# Fitting an antibody to an acidic helical surface of Metev_0115

A surface that mixes acidic and hydrophobic side chains poses a chemical problem. Covering the nonpolar groups is favorable, but stripping water from nearby carboxylates and backbone carbonyls costs energy unless the binder supplies new partners. An antibody Fv faced such a surface on the UPF0235 protein Metev_0115, from Methanosarcinaceae.

Target sequence: MSLEDAVRKSDNLVVIDISVTPNSKTINVPDNYNQWRNRIEVKLTQKAESGKANNQLIENFSEFFGVNKSSIKITSGEKSSQKSVSVKGLSYDDAVSILKSGLNDLNDL

Starting design: VH: QVQLVQSGSELKKPGASVKVSCKASGYDFTTYYLHWVRQAPGQGLEWMGWIQPILGRPTYADDFKGRFVFSLDTSVSTAYLQISSLKAEDTAVYYCARSSIKYRLIAYWGQGTLVTVSS VL: DIVMTQSPLSLPVTPGEPASISCKSSQSRNEYFYDDNNLAWYLQKPGQSPQLLIYWASKRKSGVPDRFSGSGSGTDFTLKISRVEAEDVGVYYCKQSYFGLAFGQGTKLEIK

Modelled complex:
Amino acid sequence: MSLEDAVRKSDNLVVIDISVTPNSKTINVPDNYNQWRNRIEVKLTQKAESGKANNQLIENFSEFFGVNKSSIKITSGEKSSQKSVSVKGLSYDDAVSILKSGLNDLNDL
Amino acid sequence: QVQLVQSGSELKKPGASVKVSCKASGYDFTTYYLHWVRQAPGQGLEWMGWIQPILGRPTYADDFKGRFVFSLDTSVSTAYLQISSLKAEDTAVYYCARSSIKYRLIAYWGQGTLVTVSS
Amino acid sequence: DIVMTQSPLSLPVTPGEPASISCKSSQSRNEYFYDDNNLAWYLQKPGQSPQLLIYWASKRKSGVPDRFSGSGSGTDFTLKISRVEAEDVGVYYCKQSYFGLAFGQGTKLEIK
Repeated sequence: MSLEDAVRKSDNLVVIDISVTPNSKTINVPDNYNQWRNRIEVKLTQKAESGKANNQLIENFSEFFGVNKSSIKITSGEKSSQKSVSVKGLSYDDAVSILKSGLNDLNDL
Repeated sequence: QVQLVQSGSELKKPGASVKVSCKASGYDFTTYYLHWVRQAPGQGLEWMGWIQPILGRPTYADDFKGRFVFSLDTSVSTAYLQISSLKAEDTAVYYCARSSIKYRLIAYWGQGTLVTVSS
Repeated sequence: DIVMTQSPLSLPVTPGEPASISCKSSQSRNEYFYDDNNLAWYLQKPGQSPQLLIYWASKRKSGVPDRFSGSGSGTDFTLKISRVEAEDVGVYYCKQSYFGLAFGQGTKLEIK
């Protein structure tokens, strides 16, 4: 399994399978690719149970992809650590390229 | 090696326009954010905003919403800053800079372009 | 708006002595906490573009001498130079990049 397999094209949007770790010390969006679960790992600082983590997730993906928050929706697993997120206004190839770049972000250092 | 090479200095009159170019090389131009940073003479660094290259979508800092326009030409790996209705207070060095996407760490800067606006 | 406030703004130092620069953020952003991953320090030497020194509040960029150290968390951050050298002259900026970017005003380090 590779990162490409965690992203799907569906009609006019892409769907990204993620695994969320809430209540972390830092925000990491994206944090890693988990080949065993076939999911993009994400760390958030907000708690899972208040909807605050879901809002933080949407805001950080909006910033990361450079799309409006209204283009981001949690399409499954809203109350689960294993979620799917849809993004309007991105092609499959663009979404994969941006995710790969974000996971290699430390190359400048 | 990553390089950002900017166009040369400009001398303009108030009311004119200027377009500063920033040509990128040594990396995939579309996978990093490109920022513009202003430095007026003797002053500190001011972040003007960034442009997301895959979608061509600019984001401007509040003080730079209006007369400042960011654009790209991905066919020549070049970013542009256009300033219209130039004022004397626009006199500054303008830097382009590349950041990582996630942490927005700016490790590569252009050499700067001096724009002088005087009557 | 996030405001990054540096002190002092001017820092004359005798060579070989330590230097310390403070950076504080305003916390004016709606409900997002400050994250050490979003704090960096830059040096602009005379006539040069800025260069990255410290990232994630405390990590030195490759090639930066170990006399430079960063510390702090939350809203209060410090850059220290254990023994100032002539090559350290320039203007130091802190930068926070949570939801946009903001630079501090700069601290001009000079040899007296």

All structures and binding outcomes here were computed, and none was measured. Binder residues carry H: or L: for the heavy or light chain, while target residues have no prefix. Numbering runs sequentially along each chain and follows no antibody convention. Each trial made swaps in the current lead, the best design up to that point.

## Trial 1: L:N37->G and L:Y55->L

Upon L:N37->G and L:Y55->L, the complex was predicted to form less readily. L:N37, in CDR-L1, had rested against T26, whereas glycine made no lasting contact. Leucine preserved the framework tyrosine's contact with L109, which L:W56 now shared. Lost packing or a more flexible loop may have been responsible, but the swaps were not separated. Neither was kept.

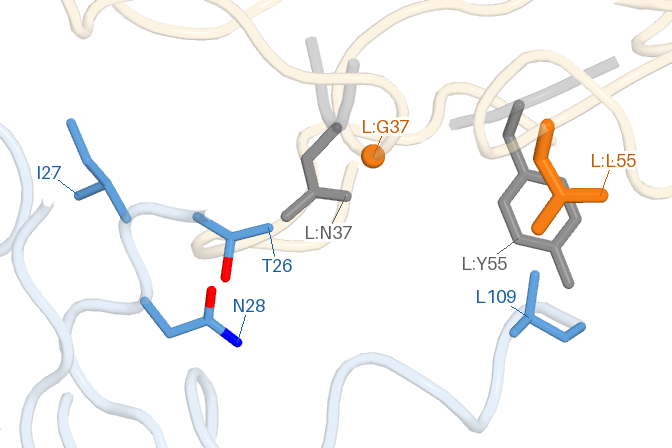
L:Y55->L and L:N37->G near T26, I27, N28 and L109, with old side chains gray, new ones orange and target residues blue. Throughout, dashed lines are the polar contacts of just the one model drawn; only those that persist from model to model count as bonds in the text.

## Trial 2: H:I101->T

With H:I101->T, the binder's modelled hold on the target was about the same. This CDR-H3 position retained its packing against F64 and its backbone hydrogen bond to D105, and threonine added bonds to S101 and the G102 backbone. Those may only have repaid the cost of dehydrating a hydroxyl group. Isoleucine stayed.

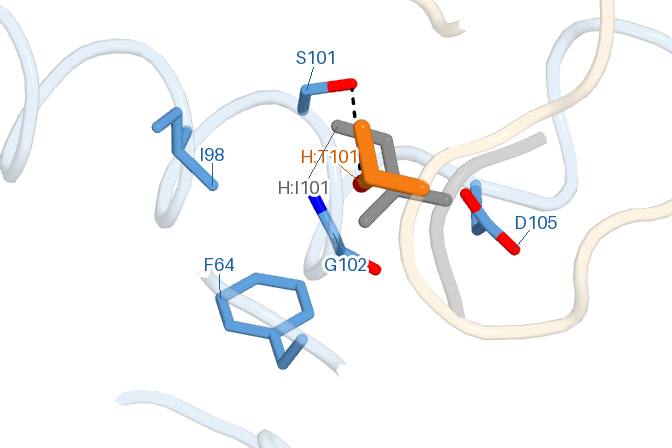
H:I101->T beside F64, S101, G102 and D105.

## Trial 3: H:I54->K, H:R104->Y and L:E31->N

Predicted affinity for the variant with H:I54->K, H:R104->Y and L:E31->N fell sharply. H:I54 in CDR-H2 had lain against D94 and I98, H:R104 in CDR-H3 had formed a salt bridge with E63, and L:E31 in CDR-L1 had grazed Q46. The variant could not be placed reliably, so its contacts were unknown. Loss of the salt bridge was one plausible cause, and the swaps were discarded.

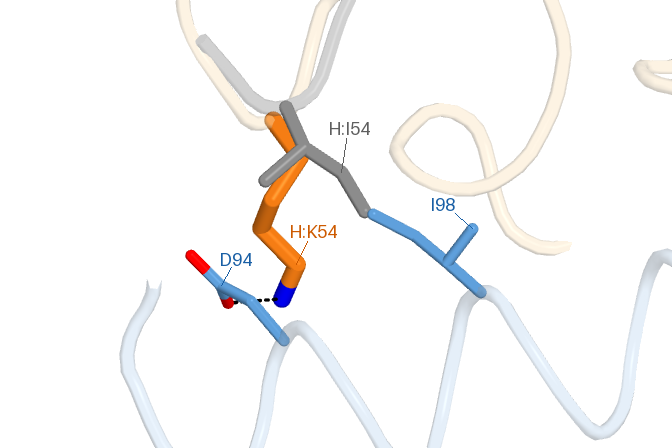
H:I54->K with D94 and I98.

## Trial 4: H:R98->Y, H:K102->R and H:Y103->M

The computed verdict on H:R98->Y, H:K102->R and H:Y103->M was reduced binding. Within CDR-H3, H:R98 had paired with D108, H:K102 had engaged V29, P30 and D105, and H:Y103 had hydrogen-bonded to N28 and D105. The swaps removed a positive charge and an aromatic hydroxyl from their partners, but with no trustworthy model of the new complex, blame could not be assigned. The current lead stood.

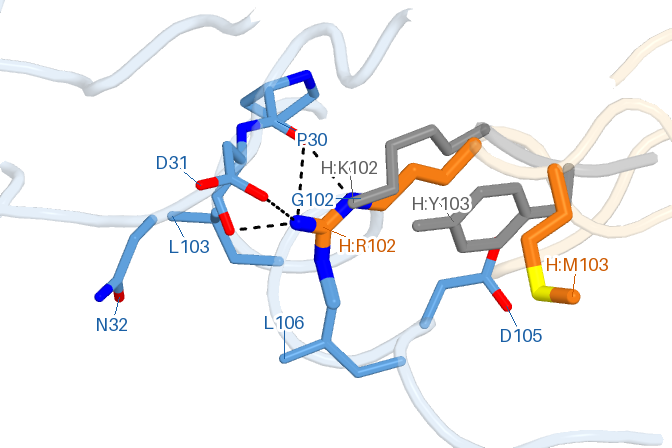
H:K102->R and H:Y103->M near P30, G102, D105 and L106.

## Trial 5: H:Y108->F and L:S62->F

H:Y108->F with L:S62->F, set against the current lead, gave a tie in predicted binding. In CDR-H3, phenylalanine settled against D108, which tyrosine had only brushed. The new ring in CDR-L2 engaged L109 no more than serine had, and L:N37 lost T26. Extra hydrophobicity at this edge apparently offered little, and it was not retained.

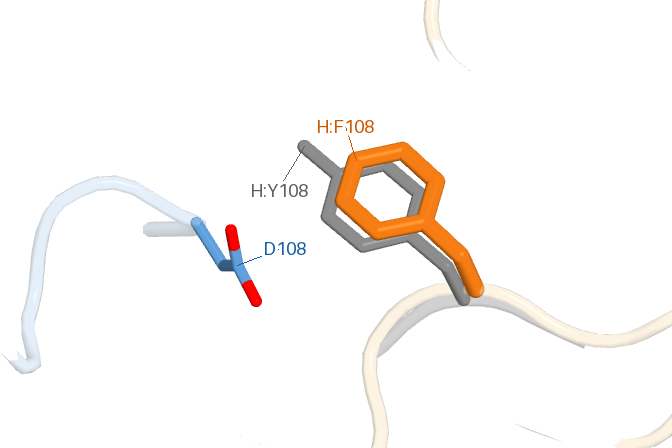
H:Y108->F beside D108.

## Trial 6: H:L55->T

In short, H:L55->T was expected to leave binding unchanged. Leucine in CDR-H2 had packed against L90, while the smaller threonine merely skimmed F65, G66 and L90. That packing therefore seemed dispensable in this setting, although leucine remained in the current lead.

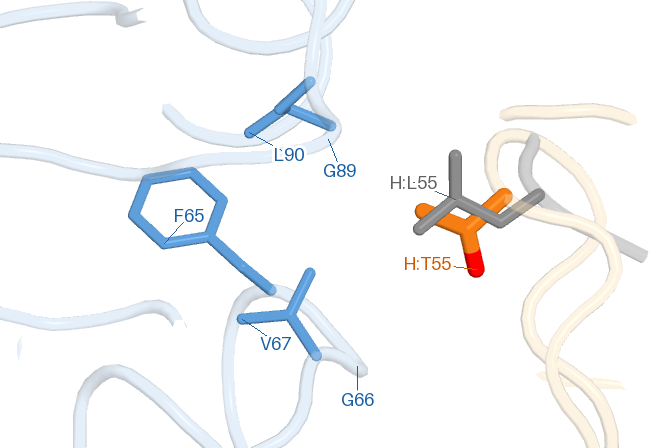
H:L55->T near F65, G66 and L90.

## Trial 7: H:R57->H and L:S62->G

Upon H:R57->H and L:S62->G, the modelled complex formed less readily. H:R57 in CDR-H2 had covered G66, which the shorter histidine scarcely reached. Glycine in CDR-L2 stayed marginal to L109, and L:N37 gained a hydrogen bond to N28. Losing arginine's reach and charge could explain the decline, as could added loop flexibility. Both swaps were dropped.

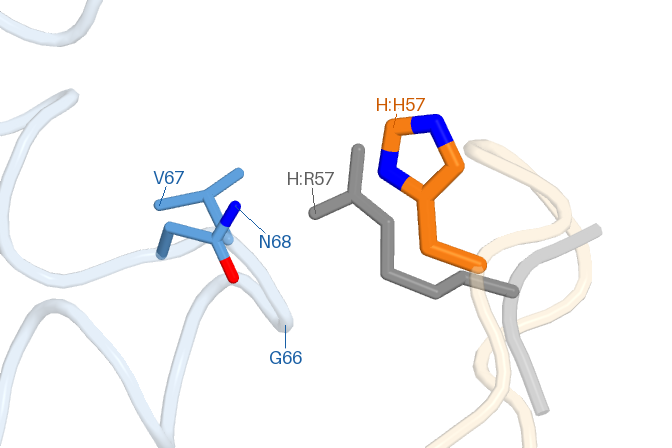
H:R57->H beside G66, V67 and N68.

## Trial 8: H:Y33->F, H:I101->P and L:F33->G

With H:Y33->F, H:I101->P and L:F33->G, the predicted hold was essentially unchanged. Removing the CDR-H1 hydroxyl ended hydrogen bonds to the E63 and F64 backbone. Proline, which lacks an amide hydrogen, kept the F64 contact but lost the backbone bond to D105. In CDR-L1, both L:F33 and its replacement were peripheral. New contacts, including H:T31 with S97 and L:E31 with Q46, may have compensated. Nothing was carried forward.

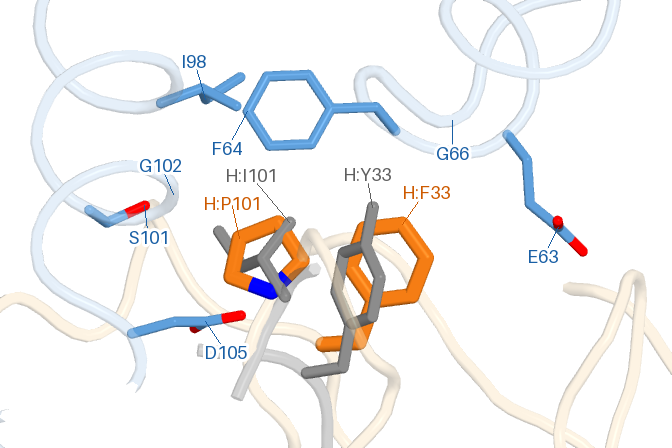
H:I101->P and H:Y33->F with E63, F64, G66 and D105.

## Trial 9: L:Y55->D

Predicted affinity for the L:Y55->D variant stayed about the same. Aspartate still met L109, suggesting that this framework position did not require a ring. Elsewhere, light-chain contacts with T26, E63 and L106 gave way to new binder contacts with D108 and L109. The starting design remained the current lead.

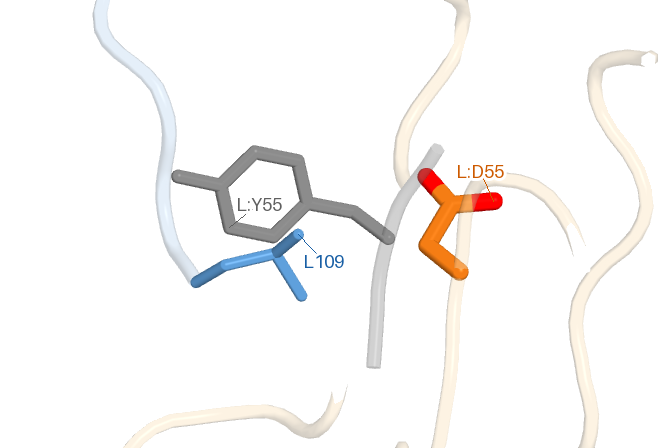
L:Y55->D beside L109.

## Trial 10: H:Q52->R

The verdict on H:Q52->R was improved predicted binding. Glutamine in CDR-H2 had hovered at the edge of F65, G66 and I98. Arginine packed against F65 and hydrogen-bonded to the backbone of F64 and F65, probably because its longer side chain brought donors within reach of the carbonyls. Although H:Y33 lost its bond to F64 and H:L55 slipped off L90, this variant became the current lead.

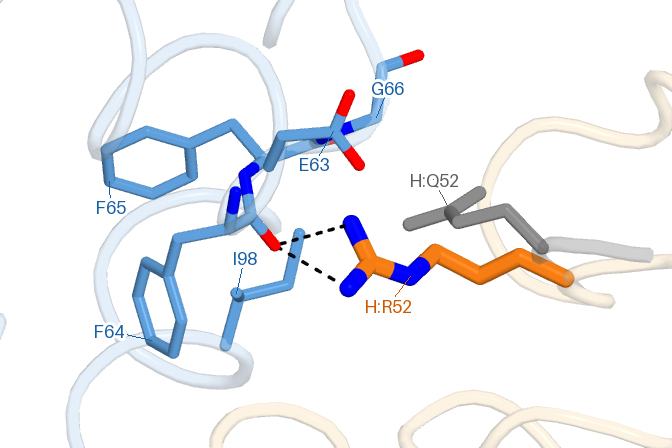
H:Q52->R among F64, F65, G66 and I98.

## Trial 11: H:T30->R, H:T31->V and H:I54->A

Comparing H:T30->R, H:T31->V and H:I54->A with the current lead gave the variant a large predicted advantage. In CDR-H1, H:T30 had made no stable contact, but arginine formed a salt bridge with D94. Valine, shaped like threonine but nonpolar, kept S97 and added I98. In CDR-H2, alanine retained D94 and gave up I98, against which H:R52 now packed.

Charge pairing, better hydrophobic cover and more room for H:R52 may all have contributed, though none was isolated. All three swaps entered the current lead.

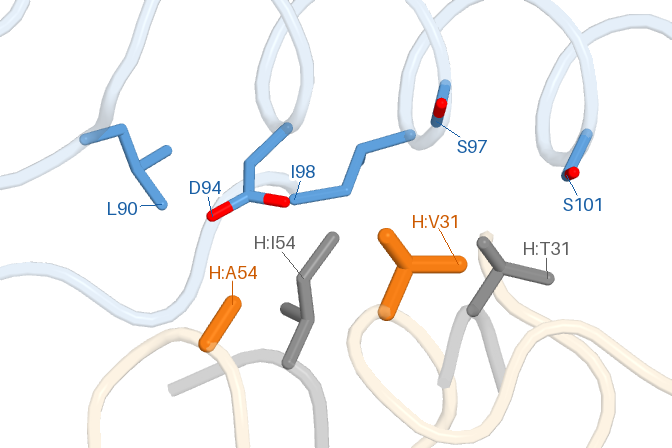
H:T31->V and H:I54->A near D94, S97 and I98.

## Trial 12: L:F33->D

For L:F33->D, the short answer was worse predicted binding. By now this CDR-L1 ring lay across E59 and E63. Aspartate met T45 instead, and H:R104 lost its bond to the E63 backbone. Lost packing and repulsion from the glutamates were likely causes. Glycine had been tolerated in trial 8, but it carried no charge, and the ring had then been peripheral. Phenylalanine stayed.

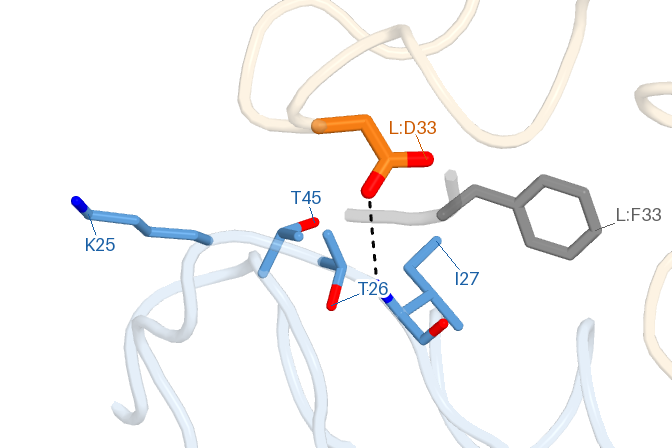
L:F33->D with K25, T26, I27 and T45, the old binder superimposed on the new pose.

## Trial 13: H:L55->H and H:R98->K

Upon H:L55->H and H:R98->K, the complex was computed to form less readily. Histidine exchanged leucine's packing against G66 and L90 for hydrogen bonds to the F65 and G66 backbone. Lysine, despite its charge, lost arginine's salt bridge and backbone bond to D108. Either change might have outweighed the new bonds, and neither was adopted.

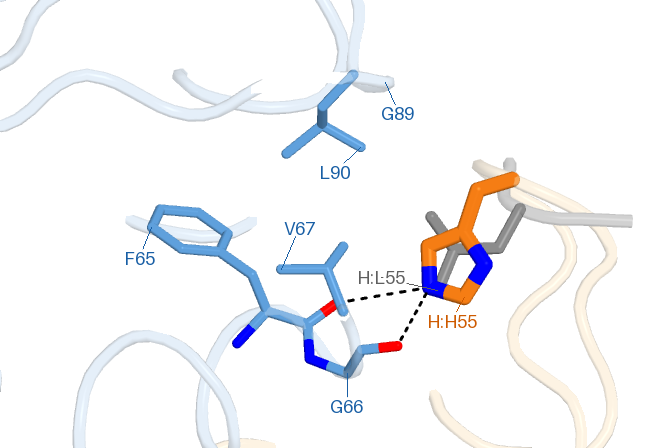
H:L55->H near F65, G66 and L90.

## Trial 14: H:L55->R

With H:L55->R, the predicted hold loosened greatly. Arginine lay against V67 instead of G66 and L90, and H:I101 lost G102. Because threonine had been tolerated in an earlier background, lost packing alone seemed an insufficient explanation. A bulky cation probably fitted poorly on this nonpolar patch, close to H:R52. Leucine was retained.

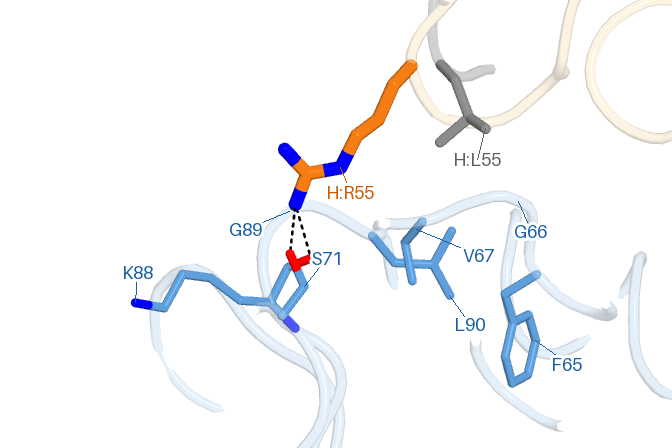
H:L55->R with G66, V67, K88 and L90.

## Trial 15: H:Y33->F and L:Y34->D

Predicted affinity for the variant with H:Y33->F and L:Y34->D went up. H:Y33 now only grazed F65 and G66, and phenylalanine packed against G66. With H:R52 bonding to the nearby backbone, the hydroxyl may have become redundant. In CDR-L1, tyrosine had brushed I27 and N60, and aspartate brushed only I27. Elsewhere, H:Y32 shifted from D108 to D105, H:Y103 gained L106, and H:S100 lost its bond to D105. The swaps were kept together, their separate effects unknown.

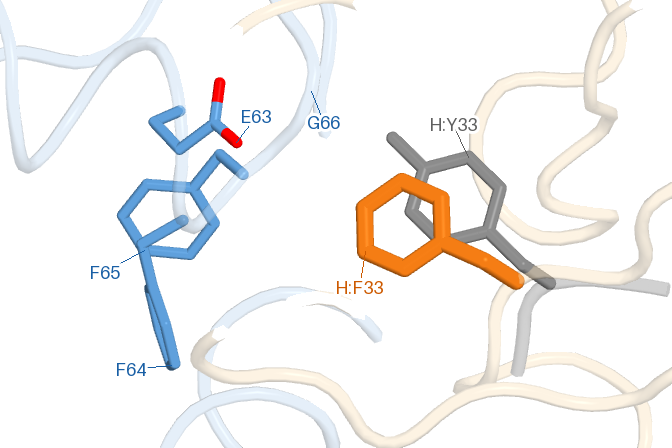
H:Y33->F beside E63, F64, F65 and G66.

## What the target wanted from a binder

The best design combined H:T30->R, H:T31->V, H:Y33->F, H:Q52->R, H:I54->A and L:Y34->D. Its interface was modelled with confidence, and it was predicted to bind far better than the start.

Final design: VH: QVQLVQSGSELKKPGASVKVSCKASGYDFRVYFLHWVRQAPGQGLEWMGWIRPALGRPTYADDFKGRFVFSLDTSVSTAYLQISSLKAEDTAVYYCARSSIKYRLIAYWGQGTLVTVSS VL: DIVMTQSPLSLPVTPGEPASISCKSSQSRNEYFDDDNNLAWYLQKPGQSPQLLIYWASKRKSGVPDRFSGSGSGTDFTLKISRVEAEDVGVYYCKQSYFGLAFGQGTKLEIK

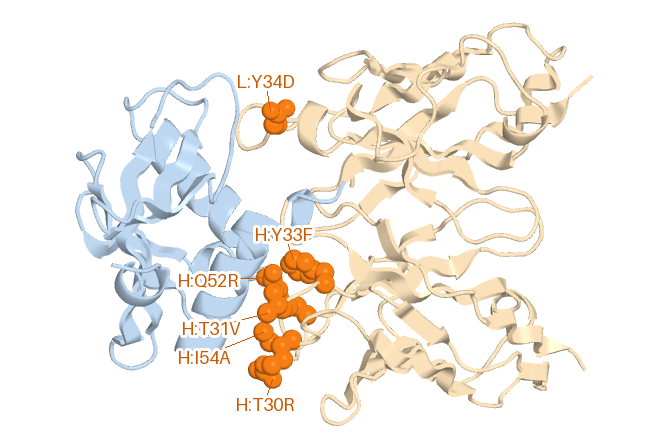
The final complex, with the target pale blue, the binder pale orange and side chains that differ from the start as orange spheres.

The predictions favored a long hydrogen-bond donor, H:R52, at the F64 and F65 backbone, the only gain traced to a single swap. Around D94, S97 and I98, they favored a cation, a compact nonpolar residue and a small neighbor as a set: H:R30, H:V31 and H:A54. Nonpolar side chains covered the surface around G66 through H:F33 and H:L55, while L:F33 lay across E59 and E63. CDR-H3 kept its original residues, with H:I101 against F64 and D105, H:K102 bonded to N28 and P30, H:Y103 against L106, and H:R104 paired with E63.

Charge had to suit its immediate surroundings. The predictions argued against aspartate in place of L:F33 and, despite the acidic site, against arginine in place of H:L55. Less certainly, since those swaps came in groups, they discouraged replacing H:R57, H:R98 or H:R104. Added hydrogen bonds alone did not guarantee better predicted binding.